# Mutating an antibody Fv against an iron-sulfur cluster assembly accessory protein

An aspartate on a helix sat in the middle of the site, its negative charge flanked by nonpolar side chains and polar amides. It belonged to the target, an iron-sulfur cluster assembly accessory protein from a Gammaproteobacteria bacterium. Every structure and outcome described here was computed, and none was measured.

Target sequence: MLTITADAAAFIRQSAEQGNAQGLSLRVAAQRKESGEIEYAIGFDEATDDDIEFKTADVKVIVSPVYADLLQNCVMDYAEITPGERRIIFMNPNDPAYVPPTNVSGDVPQK

Starting antibody Fv: VH: EVQLVESGGGLVQPGGSLRLSCAASGYTLTNAIIHWVRQAPGKGLEWVARVDNSTLATSYNQKFKGRFTLSVDNSKNTAYLQMNSLRAEDTAVYYCARYGLYWWGQGTLVTVSS VL: DIQMTQSPSSLSASVGDRVTITCRSSQSLEKVPGIHLLHWYQQKPGKAPKLLIYTASNLLSGVPSRFSGSGSGTDFTLTISSLQPEDFATYFCSQDLNFPFTFGQGTKVEIK

The predicted pose of the binder on its target:
Amino acid sequence: MLTITADAAAFIRQSAEQGNAQGLSLRVAAQRKESGEIEYAIGFDEATDDDIEFKTADVKVIVSPVYADLLQNCVMDYAEITPGERRIIFMNPNDPAYVPPTNVSGDVPQK
Amino acid sequence: EVQLVESGGGLVQPGGSLRLSCAASGYTLTNAIIHWVRQAPGKGLEWVARVDNSTLATSYNQKFKGRFTLSVDNSKNTAYLQMNSLRAEDTAVYYCARYGLYWWGQGTLVTVSS
Amino acid sequence: DIQMTQSPSSLSASVGDRVTITCRSSQSLEKVPGIHLLHWYQQKPGKAPKLLIYTASNLLSGVPSRFSGSGSGTDFTLTISSLQPEDFATYFCSQDLNFPFTFGQGTKVEIK
Repeated sequence: MLTITADAAAFIRQSAEQGNAQGLSLRVAAQRKESGEIEYAIGFDEATDDDIEFKTADVKVIVSPVYADLLQNCVMDYAEITPGERRIIFMNPNDPAYVPPTNVSGDVPQK
Repeated sequence: EVQLVESGGGLVQPGGSLRLSCAASGYTLTNAIIHWVRQAPGKGLEWVARVDNSTLATSYNQKFKGRFTLSVDNSKNTAYLQMNSLRAEDTAVYYCARYGLYWWGQGTLVTVSS
Repeated sequence: DIQMTQSPSSLSASVGDRVTITCRSSQSLEKVPGIHLLHWYQQKPGKAPKLLIYTASNLLSGVPSRFSGSGSGTDFTLTISSLQPEDFATYFCSQDLNFPFTFGQGTKVEIK
């Protein structure tokens, strides 16, 4: 399942207030490119009947069954990427572009 | 809405082979990551393996390495678990699952008995 | 492999009782600060498991609010605040921090 850190949730709630979207859910979308890398999109939206709806860190989140598997075991964080710059990031073991922290024992068997 | 149906279970002798199927409906397996989990009668759950259908990357529980093989046929919207060199202790209900074990099929029973 | 140990193995309770089930892992399940890859499933006879709680404390949509999860690191708890007839089932904890994914041995909740 996709999860959201407390820092990301706080940023999302603030963004919803500033954008007048407090009544909407956070849509997290993903698409696998031909390279195998995952491209992400986030926004505020109304749930449809087909959406997976869940609440994490007091944020209502929706994902589609079309791409939900791409987000399994993914953590969405709001983190400092370079000094003084914070942005939404996706720590996603299903994304070839993701470099896990040192000492991660993610035992991916052979290909 | 997401539906997974396992099939191909049955009675097989020790040392035999069996191929299980996990058929999807409603949504294609194109972006799916398919897990297999088994449960021996009256026992707990045991994770078997997974396949990422888009990259074809696989992960196996070492307990089954060399005996079980995953594959996918996108034209049939179906994932497969090939089981070889079966033993009595492989007797279980086998489930397929998606989205980190959120969606489960109903399971198919495999009985390995001499 | 991460070992998952549940306690108790079974319990008998009456409708309206508060039920507590514990799960201990052989190593920390914390992936990042505040997120523990520990999940709780309910299973009824002849049926597939159903996810109730993910990441220790997050209830799935449609799961009754009498279910709650807590804990951190290696020690986790599932609580049913007022047991209902439909809650008599077997409960499993699981981890998906590392391969192989592993489950607790289960806790059977029976009618008293």

Residues were numbered sequentially along each chain, without an antibody numbering scheme. The aspartate, target D69, was engaged by heavy-chain I33, R98 and Y99. Each round was compared with the baseline, the best design up to that point.

## Heavy-chain Y102I and light-chain Y54L

Heavy-chain Y102, in CDR-H3, rested against target M1 and I52. Light-chain Y54, in the framework, touched target M1 and F54 and hydrogen-bonded to the K55 backbone. The predicted consequence of Y102I with Y54L was greatly weakened binding.

Both replacements reached only target M1, and heavy-chain N31 lost its bond to the target V66 backbone. The aliphatic side chains probably covered less surface than the rings had.

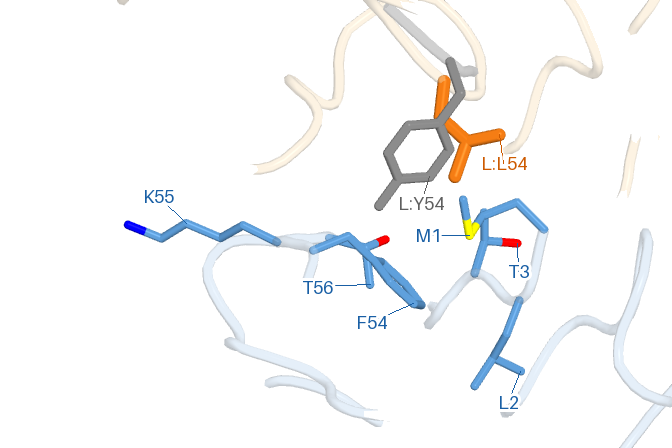
Light-chain Y54L near target M1, F54 and K55, with the old side chain gray, the new one orange and target residues blue. In every panel, a dashed line is a polar contact in that particular model; the description keeps to bonds found in a majority of the models.

## Heavy-chain Y102G and light-chain K31P

Y102G removed the ring lying on target M1 and I52. K31P replaced a CDR-L1 lysine that touched target V75 and bonded to the N73 backbone. Our calculations indicated that the pair strongly disfavored complex formation.

No reliable pose emerged. Glycine offers no side chain for packing and proline restricts a loop, so either could have been responsible.

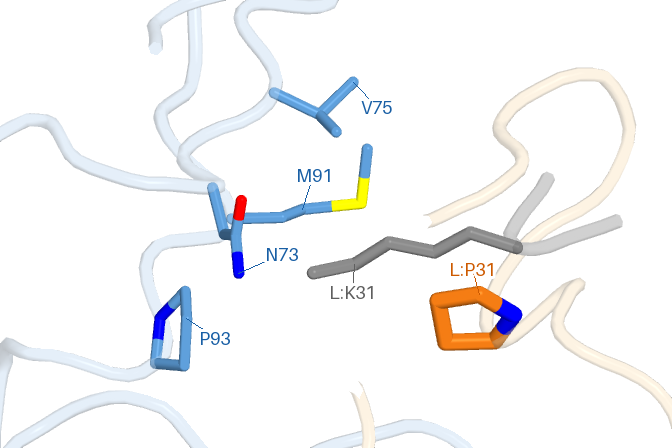
Light-chain K31P with target N73, V75 and M91.

## Heavy-chain A32V and light-chain N98Q

Heavy-chain A32, in CDR-H1, only grazed target D69, while light-chain N98, in CDR-L3, had no stable partner. With both enlarged, the computed verdict on binding was much worse.

Neither gained a contact, but the pose shifted, and heavy-chain Y27 and N31 lost their bonds to target D50 and V66. The mutated residues' own contacts did not explain this.

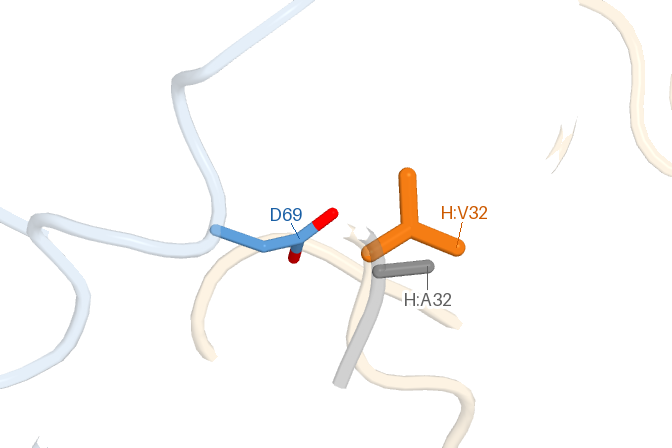
Heavy-chain A32V beside target D69.

## Heavy-chain A32H and light-chain N58S

A32H put a ring in place of the alanine skirting target D69. N58S shortened a CDR-L2 residue that brushed target K55, T56 and A57. The resulting binder was predicted to grip far less firmly than the baseline.

It could not be placed with confidence, and the faint original contacts offered little explanation.

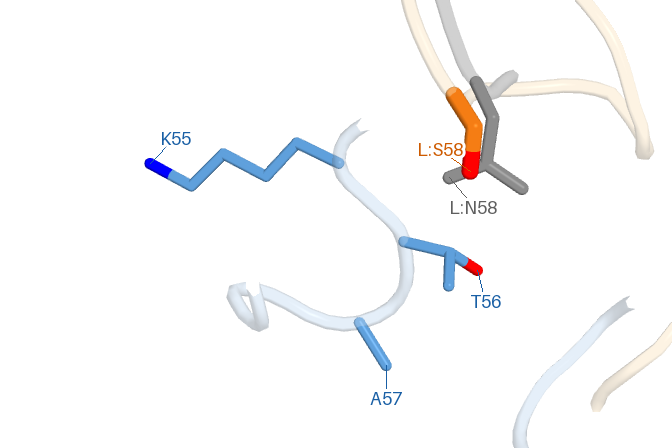
Light-chain N58S near target K55, T56 and A57.

## Heavy-chain W103I and light-chain Y54N

Heavy-chain W103, in CDR-H3, covered target I52, P65 and A68, and light-chain Y54 spanned target M1, F54 and K55. When we introduced W103I and Y54N, we saw looser predicted binding.

The isoleucine scarcely reached target I52, and the asparagine kept only M1. Shrinking the two aromatic residues probably left nonpolar surface uncovered.

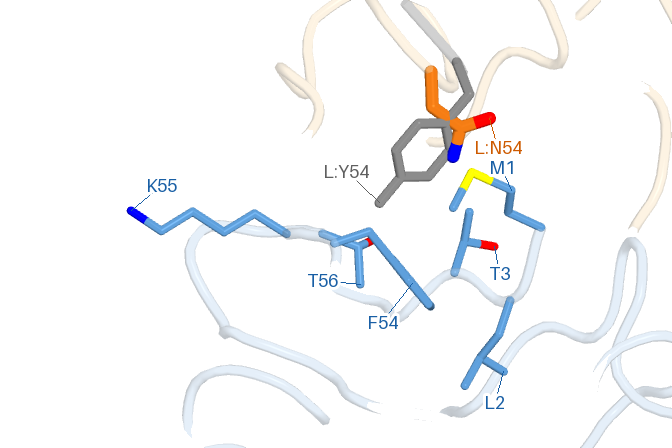
Light-chain Y54N with target M1, F54 and K55.

## Heavy-chain G100N and Y102A

In CDR-H3, G100 bonded to target Q72 through its backbone, and Y102 lay on target M1 and I52. Mutating them to asparagine and alanine sharply weakened modelled binding.

The pose was uncertain. Asparagine may have crowded the loop, or alanine may have been too small to replace the ring.

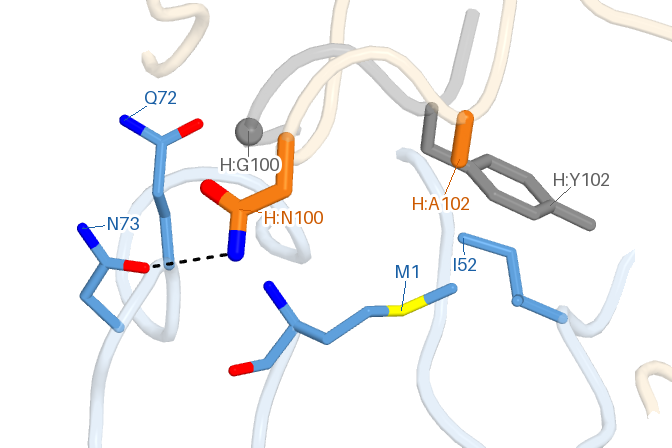
Heavy-chain G100N and Y102A with target M1, I52 and Q72.

## Heavy-chain S54G and Y99W

S54, in CDR-H2, hydrogen-bonded to target R32. Y99, in CDR-H3, nestled among target M1, I52, V63, A68 and Q72, bonding to the L2 backbone and, through its own backbone, to D69. The calculations indicated that S54G with Y99W disfavored the complex.

The glycine hardly met target R32. The tryptophan kept target I52, A68 and D69 and gained P65, but left M1, L2, V63 and Q72. Heavy-chain Y27 also lost target D50 and V66. The larger ring perhaps could not sit where tyrosine had.

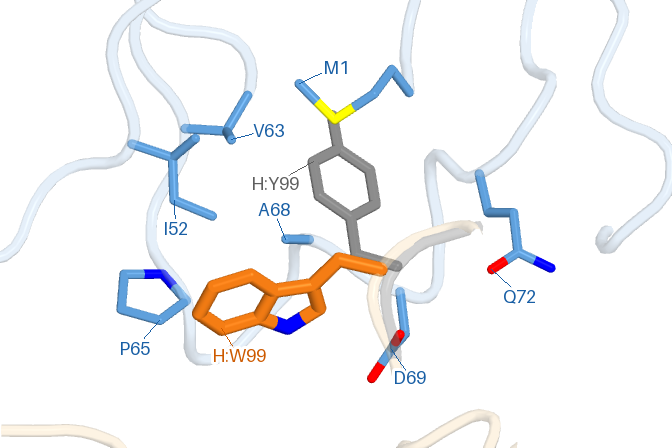
Heavy-chain Y99W among target M1, I52, P65, A68, D69 and Q72.

## Heavy-chain A32G and Y99S

A32G removed the methyl group near target D69, and Y99S removed the ring set between target M1, I52, A68 and Q72. Binding was predicted to worsen greatly.

No dependable pose was found. An emptied pocket was a plausible cause, although a more flexible CDR-H1 could have contributed.

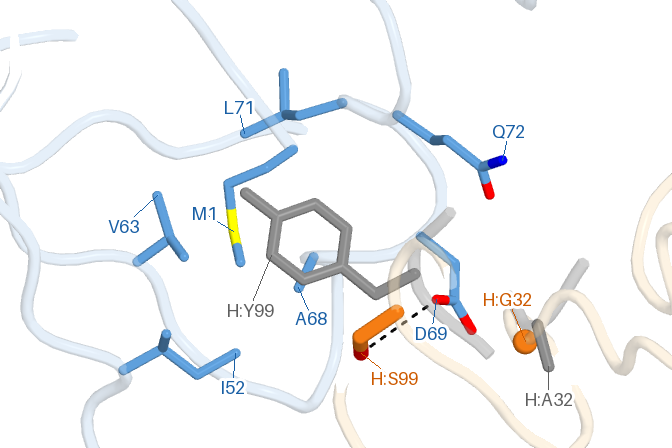
Heavy-chain Y99S and A32G near target I52, A68, D69 and Q72.

## Heavy-chain Y27I and light-chain V32I

Heavy-chain Y27, in CDR-H1, bonded to target D50 and leaned on P65 and V66. Light-chain V32, in CDR-L1, touched target M91. Isoleucine at both positions yielded a far weaker computed grip.

The complex had no trustworthy pose. Isoleucine lacks tyrosine's hydroxyl and flat face, which may have mattered, but the light-chain mutation could not be excluded.

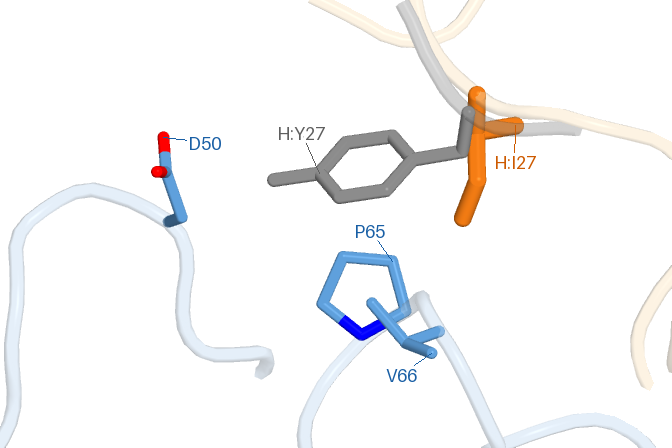
Heavy-chain Y27I with target D50, P65 and V66.

## Heavy-chain R98G and Y102F

R98, in CDR-H3, formed a salt bridge with target D69 and bonded to the P65 backbone, while Y102 covered target M1 and I52. On introducing R98G and Y102F, we saw much looser predicted binding.

The pose was again unresolved. Losing the aspartate's charge partner seemed a likelier cause than losing a hydroxyl, though the two were not separated.

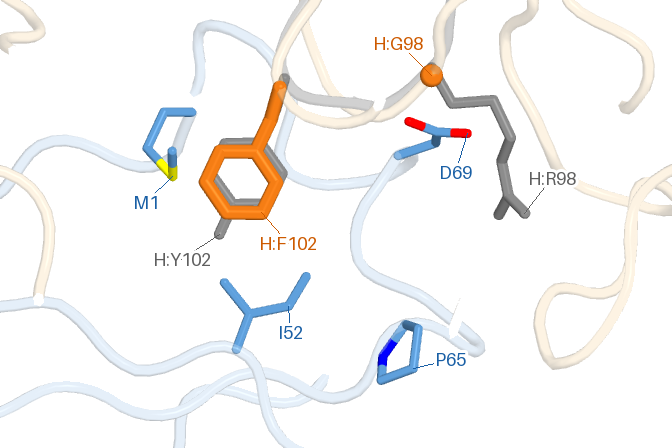
Heavy-chain R98G and Y102F with target M1, I52, P65 and D69.

## Heavy-chain N31I and D52S

N31, in CDR-H1, bonded to the target V66 backbone and touched L70. D52, in CDR-H2, formed a salt bridge with target R32. The expected consequence of N31I with D52S was severely weakened binding.

The isoleucine settled against target V66 and Y67, and the serine found no lasting partner. The new packing apparently did not repay the lost polar interactions.

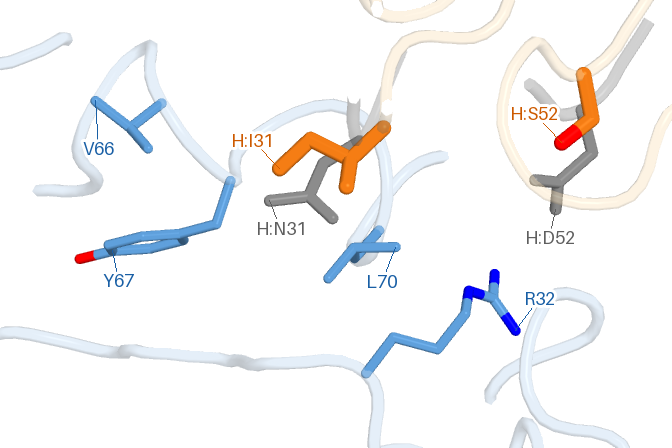
Heavy-chain N31I and D52S with target R32, V66, Y67 and L70.

## Heavy-chain S54G and light-chain N58D

S54G removed the hydroxyl bonded to target R32, and N58D put a charge on the residue brushing target K55, T56 and A57. Our calculations indicated that the pair favored complex formation, and it became the baseline.

The glycine made no stable contact, but the aspartate packed against target T56 and hydrogen-bonded to it. That bond, and perhaps attraction to nearby target K55, may have outweighed the serine's loss.

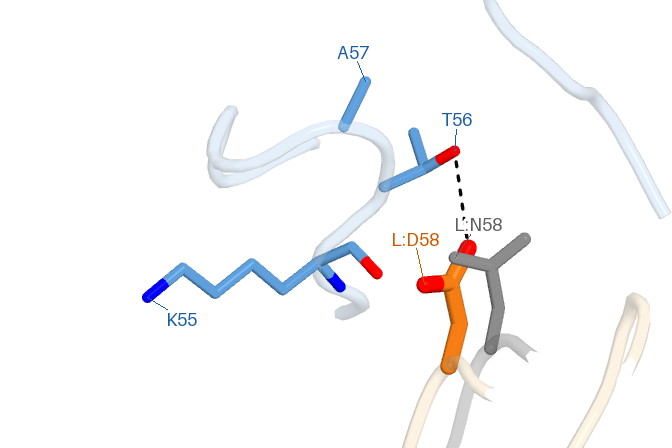
Light-chain N58D beside target K55, T56 and A57.

## Light-chain Y54W and D58E

Y54 touched target M1 and F54 and bonded to the K55 backbone, while the new D58 held target T56. With both enlarged, predicted binding improved, and the mutations were carried forward.

The tryptophan gave up the backbone bond but spread across target M1, L2, T3, F54 and T56. The glutamate released target T56 and only skimmed K55 and A57. Elsewhere, heavy-chain I33 gained target N94 and light-chain L51 lost M1. Broader packing with the negative charge retained was a possible explanation.

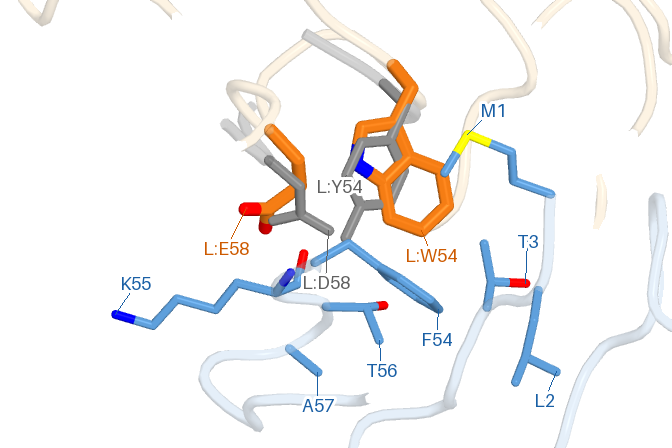
Light-chain Y54W and D58E with target M1, T3, F54, K55 and T56.

## Heavy-chain Y99F and light-chain W54Y

Heavy-chain Y99 sat among target M1, I52, A68 and Q72, bonded to L2 and D69. Light-chain W54 covered target M1 to T3, F54 and T56. Y99F with W54Y yielded a binder predicted to grip more firmly, and it became the baseline.

The phenylalanine lost the target L2 bond, kept the other contacts and added packing on D69. The restored tyrosine regained the target K55 backbone bond. Heavy-chain H35 and G100 lost their bonds to target Q72, so the contacts alone did not explain the gain. The pocket may have preferred a ring without a hydroxyl.

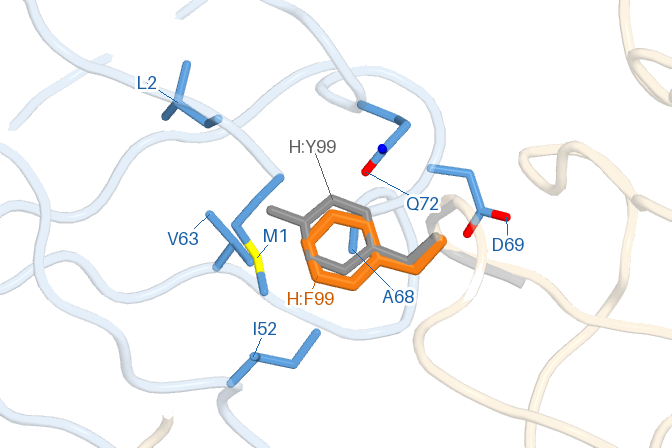
Heavy-chain Y99F among target M1, L2, I52, A68, D69 and Q72.

## Heavy-chain F99Y and light-chain P33K

F99Y returned the hydroxyl to the ring packed against target M1, I52, A68, D69 and Q72. P33K altered a CDR-L1 proline with no stable target contact. With both introduced, modelled binding loosened.

The bonds to target L2 and Q72 returned, packing by the ring on D69 disappeared, and the lysine found no partner. This was consistent with a preference for phenylalanine, although removing the proline could also have unsettled its loop.

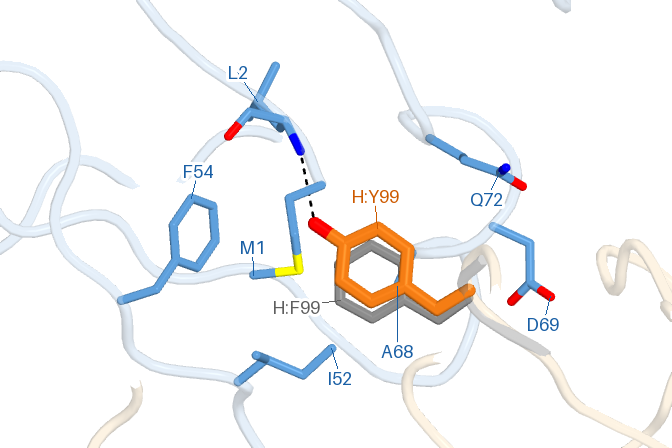
Heavy-chain F99Y with target M1, L2, I52, D69 and Q72.

## Heavy-chain N31I and light-chain L37H

Heavy-chain N31 still bonded to the target V66 backbone and touched L70. Light-chain L37, in CDR-L1, barely reached target N73. The two mutations greatly weakened predicted binding.

No convincing pose remained. Both variants carrying N31I had fared poorly, suggesting that the amide's bond mattered, though neither isolated it.

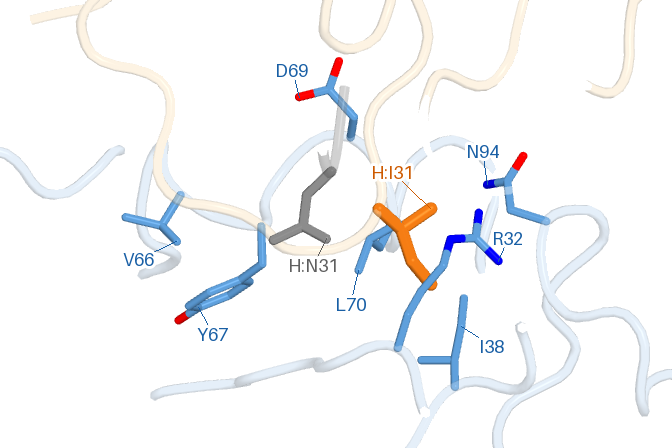
Heavy-chain N31I, laid onto the earlier design's pose, near target V66, Y67 and L70.

## What the predictions favored

The best design carried heavy-chain S54G and Y99F and light-chain N58E. Its interface was modelled with confidence, and its predicted binding was far better than the starting design's.

Final sequence: VH: EVQLVESGGGLVQPGGSLRLSCAASGYTLTNAIIHWVRQAPGKGLEWVARVDNGTLATSYNQKFKGRFTLSVDNSKNTAYLQMNSLRAEDTAVYYCARFGLYWWGQGTLVTVSS VL: DIQMTQSPSSLSASVGDRVTITCRSSQSLEKVPGIHLLHWYQQKPGKAPKLLIYTASELLSGVPSRFSGSGSGTDFTLTISSLQPEDFATYFCSQDLNFPFTFGQGTKVEIK

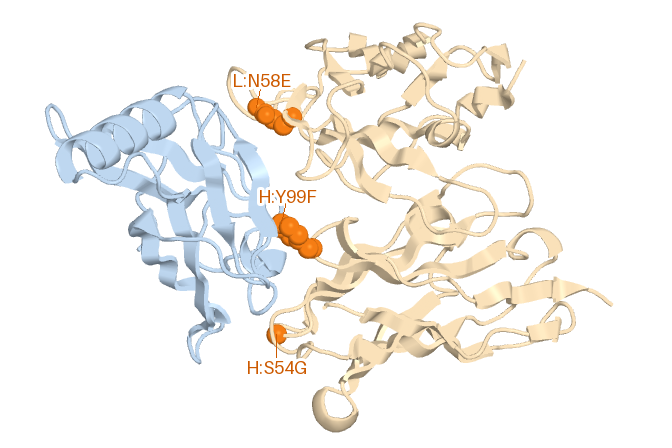
The final complex, with the target pale blue, the binder pale orange and side chains that differ from the start as orange spheres.

Because mutations came in pairs, preferences at single positions remained inferences. The predictions favored aromatic cover over target M1, I52, F54, P65 and A68: phenylalanine at heavy-chain 99, tyrosine at heavy-chain 27 and 102, tryptophan at heavy-chain 103, and tyrosine or tryptophan at light-chain 54.

Around these rings, the favored designs kept heavy-chain R98 paired with target D69, heavy-chain D52 paired with target R32, and heavy-chain N31 bonded to the target V66 backbone. They also placed an acidic residue at light-chain 58, near target K55, and tolerated glycine at heavy-chain 54.

The predictions argued against replacing the rings with small or aliphatic residues, enlarging heavy-chain 99 to tryptophan, or removing either salt bridge. Every variant that altered heavy-chain A32 also fared poorly, so a residue with little target contact could not be assumed free to change.